# A nanobody against a Serratia MarR family regulator

The target is a MarR family winged helix-turn-helix transcriptional regulator from Serratia: MKNNVKNSNDMFDCEAGILGYLLRKASGAYKQKMEKELSQYQITAPQFVIMSIISNFEGCSNADLARLALLTPQTVSLILVRLEKLELIERLPHPRYKRVQIIKLSTHGESLFASCDKVINKLESTLEDEFSADEIKVIRRWLGKIISE

The starting binder is a nanobody: QVQLQESGGGLVMTGGSLRLSCAVSGRTLDLSSLAWFRQAPGKEREFVSGMLRHFGITYSADSVKDRFTISRDKTKNTVYLQMNSLKPEDTAVYYCAAKDSSSSSSISSRGGGNYWGQGTQVTVSS

The site combines helical surfaces with a loop beginning at target Phe57. Initially, the binder's CDR1 and CDR3 hydrogen-bond around target Asn56, while CDR2 covers a hydrophobic patch and reaches target Asp117 and Asn121. Numbering is sequential along each chain, with no antibody scheme, and replacements always refer to the binder.

All structures and binding outcomes here are computational estimates, and none has been measured.

## Around target Asn56 and Glu58

The first candidate combines Ser32Gly and Ser33Arg in CDR1 with Ser106Asp in CDR3, and is expected to be a weaker binder than the start. Both CDR1 positions lose their hydrogen bonds to target Asn56, and Asp106 loses the serine's bonds to the backbone of target Asn56 and Glu58. The pose shifts. Small hydroxyl groups may suit this polar spot, but no single replacement can be blamed.

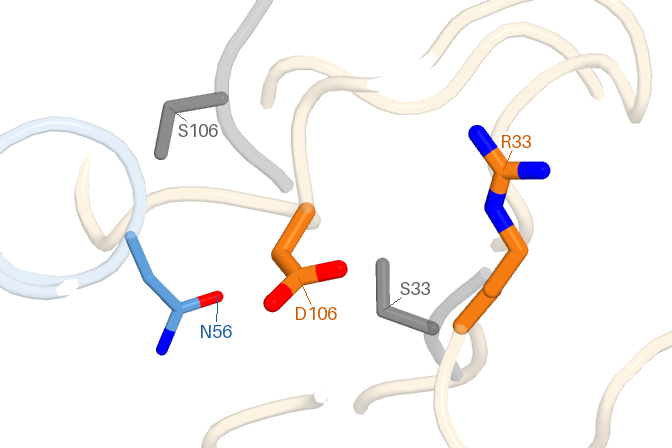
Ser106Asp and Ser33Arg near target Asn56, with the old binder laid onto the new pose (old side chains gray, new ones orange, target residues blue). Only one of the repeated predictions is pictured each time, with dashes for its possible hydrogen bonds; the discussion ignores those that don't recur across predictions.

Ser106Pro with Ser108Asn, both in CDR3, is computed to be favorable. Pro106 trades hydrogen bonds for packing along target Ser55 to Glu58. Asn108 gives up a backbone bond to target Asn56 but keeps the bond to Glu58, and framework Phe47 now meets target Phe57. Broader packing, perhaps with a loop stiffened by proline, may outweigh the lost bonds. This becomes the current lead.

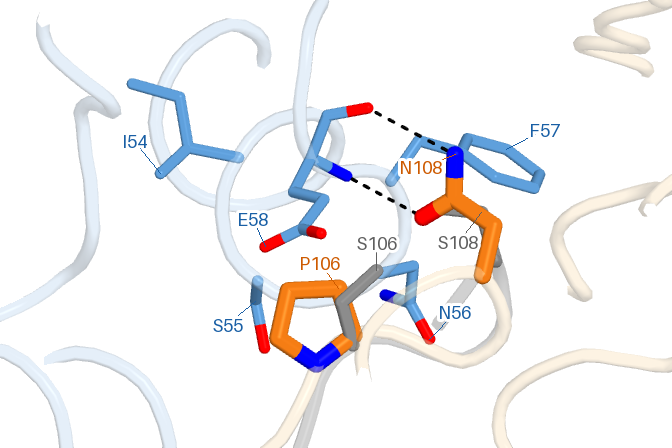
Ser106Pro and Ser108Asn beside target Ile54, Ser55, Asn56, Phe57 and Glu58.

## CDR2 and its hydrophobic surroundings

His54Leu in CDR2, with Asn108Gly and Ser109Asn in CDR3, gives what is expected to be a stronger binder. His54 only grazed target Asp117 and Asn121, whereas Leu54 rests against target Phe48, Ile120 and Glu124, a largely nonpolar setting that suits leucine. Positions 108 and 109 mostly release target Glu58, and framework Phe37 and Phe47 take up that contact. Leucine is a plausible, though not isolated, source of the gain. All three replacements pass into the current lead.

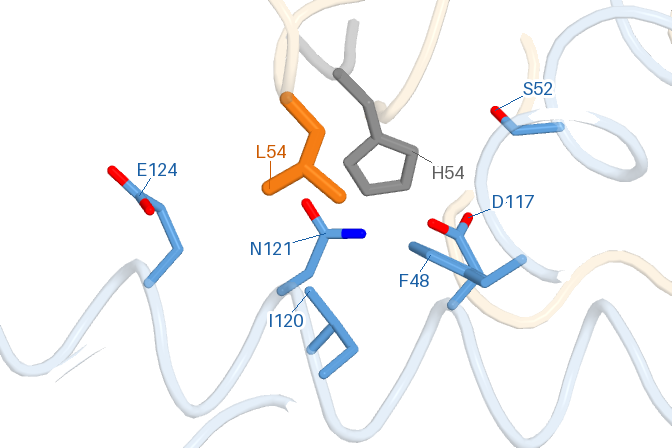
His54Leu among target Phe48, Asp117, Ile120, Asn121 and Glu124.

Met51Phe in CDR2 with Ser105Ala in CDR3 is computed to be strongly unfavorable. Both original residues had only marginal contacts. Phe51 makes a backbone hydrogen bond to target Asn56 and Ala105 makes no lasting contact, but the pose moves and binder Ser33 loses Asn56. The rigid ring may be hard to accommodate, and new salt bridges elsewhere do not rescue the design.

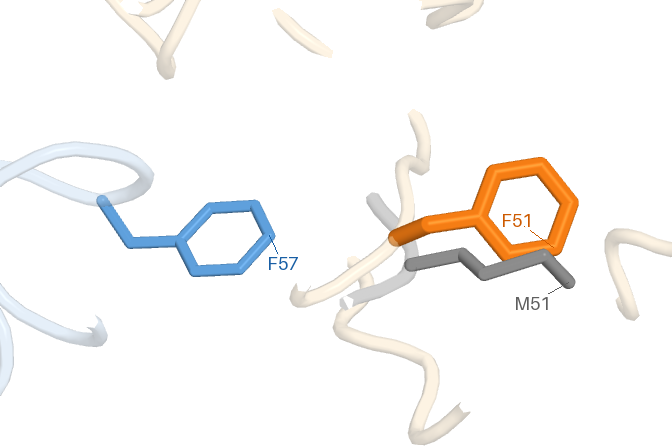
Met51Phe near target Phe57.

## CDR1, CDR3 and the helix carrying target Asp117

With Lys99Arg, Ser104Thr and Asn109Arg, all in CDR3, the computed outcome is essentially unchanged. Arg99 keeps the lysine's hydrogen bond to target Ser55 and salt bridge to Glu110, and its broad guanidinium group extends its reach to Asn56 and Phe113. Thr104 settles against target Ala114, while position 109 stays disengaged. The extra contacts bring no evident benefit, and the current lead stays.

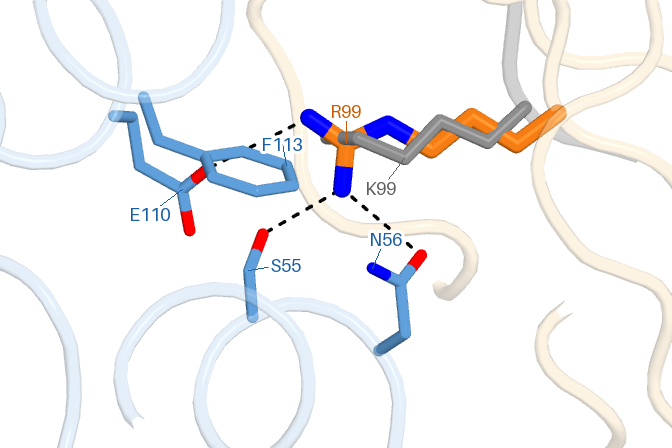
Lys99Arg with target Ser55, Asn56, Glu110 and Phe113.

The candidate carrying Ser32Arg in CDR1 and Ser102Asn in CDR3 is expected to be a much weaker binder. In the current lead, Ser32 hydrogen-bonds to target Asp117. Arginine makes this a salt bridge and also lies against target Phe113, while Asn102 loses a faint contact with Ala114. Elsewhere, binder Lys99 loses its bond to target Ser55, and both framework phenylalanines leave Glu58. The long arginine may fit only at the expense of other contacts.

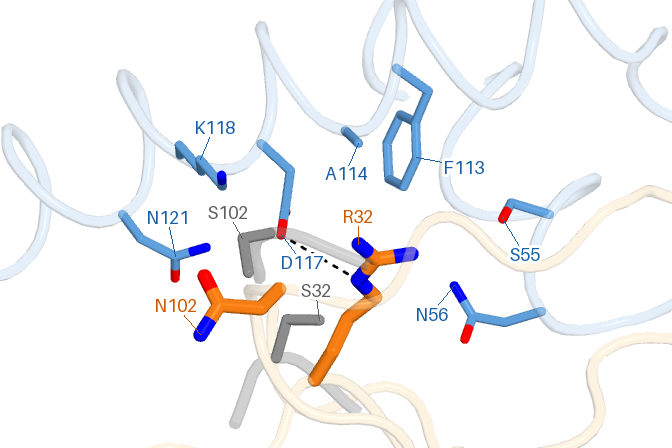
Ser32Arg and Ser102Asn near target Asn56, Phe113, Ala114 and Asp117.

Combining Ser32Arg with Arg53Thr in CDR2 and Pro106Asn in CDR3 is computed to be unfavorable. The salt bridge to target Asp117 forms again. However, the short Thr53 loses the hydrogen bond to target Asn121, and Asn106 leaves target Glu110, where the proline sits in the current lead. Framework packing also recedes, so one charge pair seems too little compensation.

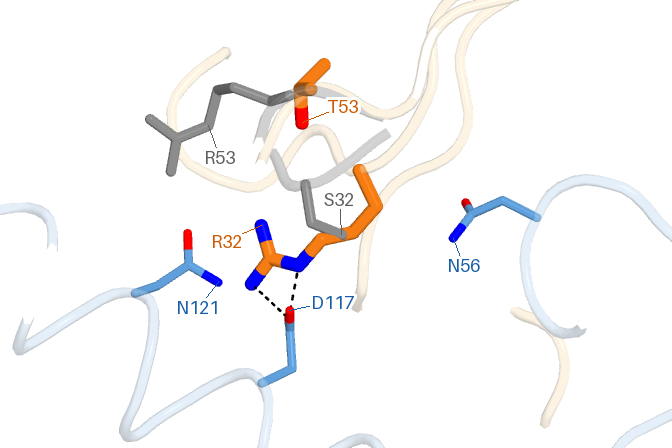
Ser32Arg and Arg53Thr near target Asn56, Asp117 and Asn121.

A much weaker binder is expected from Ser32Val in CDR1 with Ser103Phe in CDR3. Valine has no hydroxyl to offer target Asp117, and Phe103 finds no partner where serine brushed target Ala114. Binder Ser33 also loses target Asn56. The added hydrophobic surface apparently has nothing to cover.

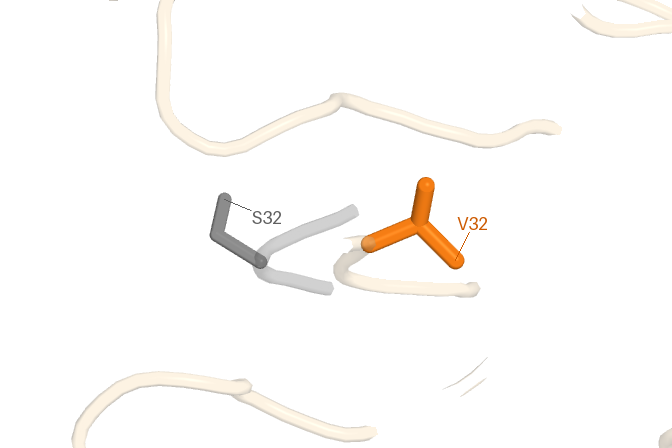
Ser32Val, with the old binder laid onto the new pose and no target residue close enough to draw.

Ser32His and Ser33Pro in CDR1, together with Ser101Met in CDR3, are computed to be strongly unfavorable. His32 loses the bond to target Asp117. Pro33 still lies against target Asn56 but cannot donate a hydrogen bond, and Met101 exchanges packing on target Asn121 for a glancing contact with Asp117. The removal of small polar groups from a polar surface may explain the result.

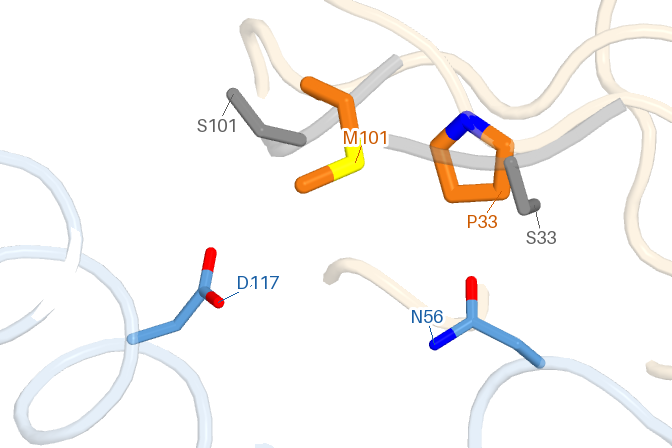
Ser101Met and Ser33Pro near target Asn56 and Asp117.

Ser32Ala in CDR1, with Ser101Arg and Ser105Thr in CDR3, is expected to give a weaker binder. Ala32 drops the bond to target Asp117, which Arg101 engages through a salt bridge while staying against Asn121. Thr105 loses the serine's light contacts, framework packing on target Glu58 disappears, and binder Leu54 leaves target Glu124. Again, pairing a charge with Asp117 does not seem to offset losses elsewhere.

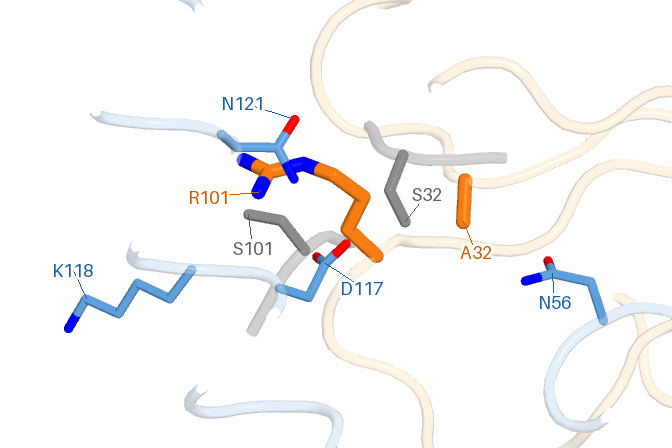
Ser101Arg and Ser32Ala with target Asn56, Asp117, Lys118 and Asn121.

## CDR2 over target Val49, Ser52 and Phe57

The CDR2 replacements Gly50Met, Arg53Ser and Thr58Lys are computed to be highly unfavorable together. Met50 presses against target Asn56 and Phe57, where glycine left room. Ser53 loses the bond to target Asn121, and Lys58, like the threonine, only skims Leu68. The pose shifts and the framework leaves target Glu58, possibly because methionine acts as a wedge.

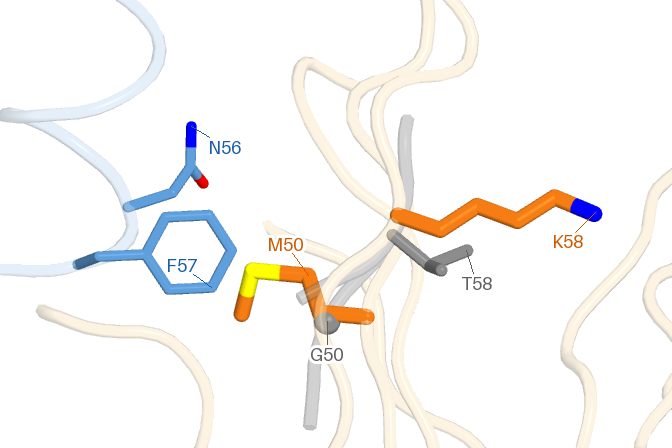
Gly50Met and Thr58Lys near target Asn56 and Phe57.

Met51Glu and Leu52Ile in CDR2, with Lys99Arg in CDR3, yield what is expected to be a stronger binder. Ile52 keeps the leucine's packing on target Ile53, Asn56 and Phe57 and adds Ser52, so its branching may fit this surface better. Arg99 again adds target Asn56 and Phe113, although it appeared earlier in a neutral combination. Glu51, like methionine, scarcely reaches target Phe57, so the contacts reveal no role for it. The three are carried forward as the current lead.

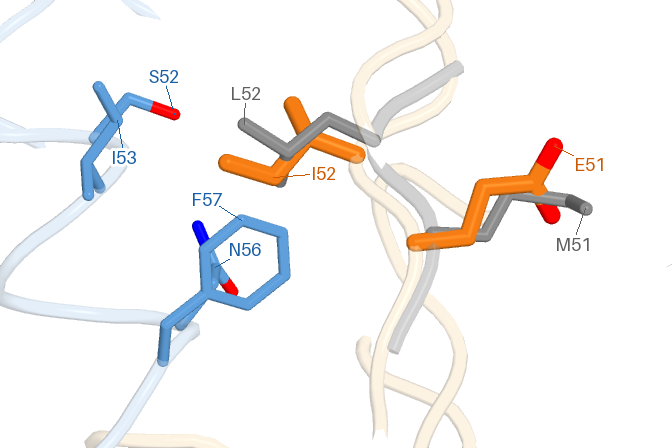
Leu52Ile and Met51Glu beside target Ser52, Ile53, Asn56 and Phe57.

Ser33Ala in CDR1, Phe55Leu in CDR2 and Asn109Arg in CDR3 are computed to be unfavorable. Ala33 stays against target Asn56 without the hydrogen bond. Phe55 covered target Phe48, Val49 and Ser52, but the smaller leucine retains only Val49. Position 109 has no steady contact either way.

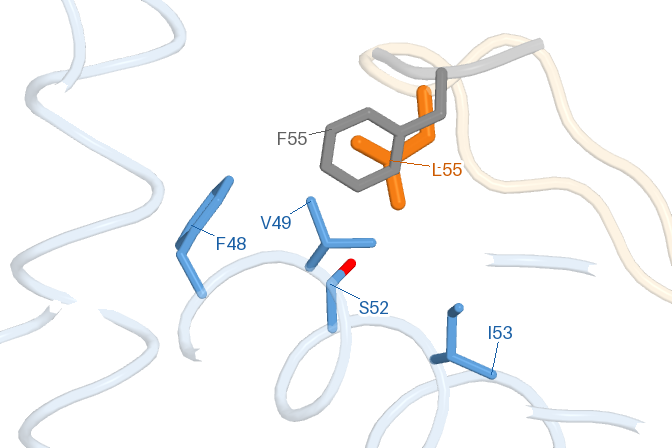
Phe55Leu near target Phe48, Val49, Ser52 and Ile53.

When Ser33Ala and Phe55Leu are joined instead by Gly108Asn in CDR3, a weaker binder is again expected. The same hydrogen bond and aromatic packing vanish, while position 108 remains at the fringe of target Glu58. The repetition implicates the shared pair, without separating hydroxyl from ring.

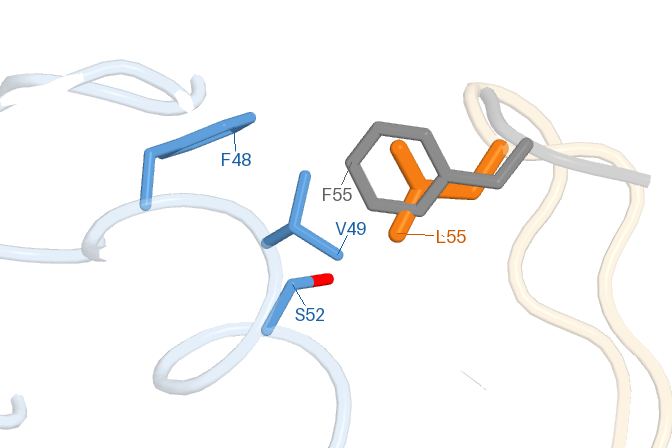
Phe55Leu with target Phe48, Val49 and Ser52.

## The rim formed by CDR3

Ser104Thr with Gly108Asn, both in CDR3, is computed to be unfavorable. Position 104 still grazes target Glu110, Ser111 and Ala114, and position 108 grazes Glu58, so their own contacts do not explain the result. The losses lie elsewhere: binder Phe47, Tyr59 and Ile107 give up contacts with target Glu58, Gly59 and Asn56, respectively. The current lead is retained.

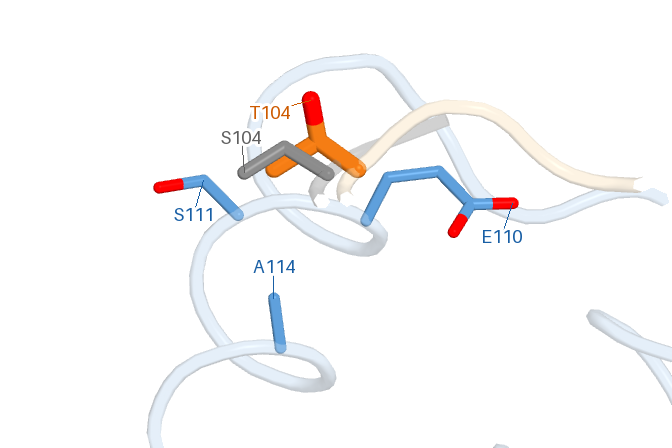
Ser104Thr near target Glu110, Ser111 and Ala114.

## What the target asks of a binder

The best design carries Met51Glu, Leu52Ile, His54Leu, Lys99Arg, Ser106Pro, Ser108Gly and Ser109Asn relative to the start. It is expected to be a much stronger binder, and its interface is predicted with confidence.

Its sequence is: QVQLQESGGGLVMTGGSLRLSCAVSGRTLDLSSLAWFRQAPGKEREFVSGEIRLFGITYSADSVKDRFTISRDKTKNTVYLQMNSLKPEDTAVYYCAARDSSSSSPIGNRGGGNYWGQGTQVTVSS

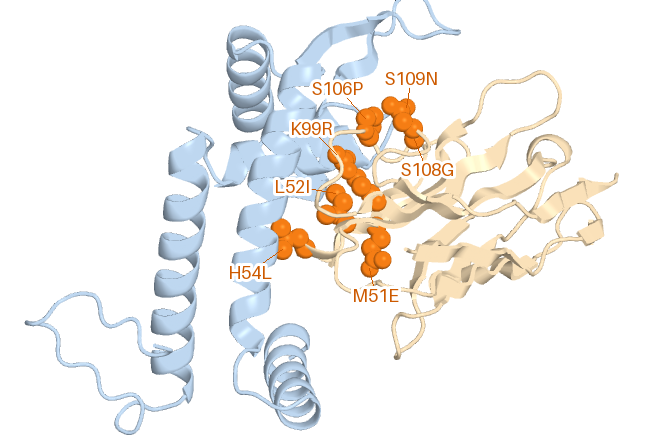
The final complex, with the target pale blue, the binder pale orange and side chains that differ from the start as orange spheres.

The predictions favor a hydrophobic CDR2: branched Ile52 against target Ser52, Ile53 and Phe57, aliphatic Leu54 against target Phe48 and Ile120, and aromatic Phe55 across target Phe48 and Val49. Binder Phe47, Ile57 and Tyr59 also surround target Phe57, with the tyrosine hydrogen-bonding to target Gly59 and Asp64.

Around this packing, they favor a small hydroxyl at binder position 33 for target Asn56, Arg53 for target Asn121, and a long cation at 99 for target Ser55 and Glu110. Binder Pro106 and Ile107 add packing on target Glu110 and Asn56, respectively. Serine is the safest choice at 32, since every candidate replacing it fares worse.

The predictions disfavor combinations that put bulk at binder position 50 or a ring at 51, shorten Arg53, shrink Phe55, or load the CDR3 serines with large side chains. They also disfavor gaining a salt bridge to target Asp117 at the cost of framework packing on target Glu58. Because replacements come in groups, these preferences are inferences from patterns across candidates.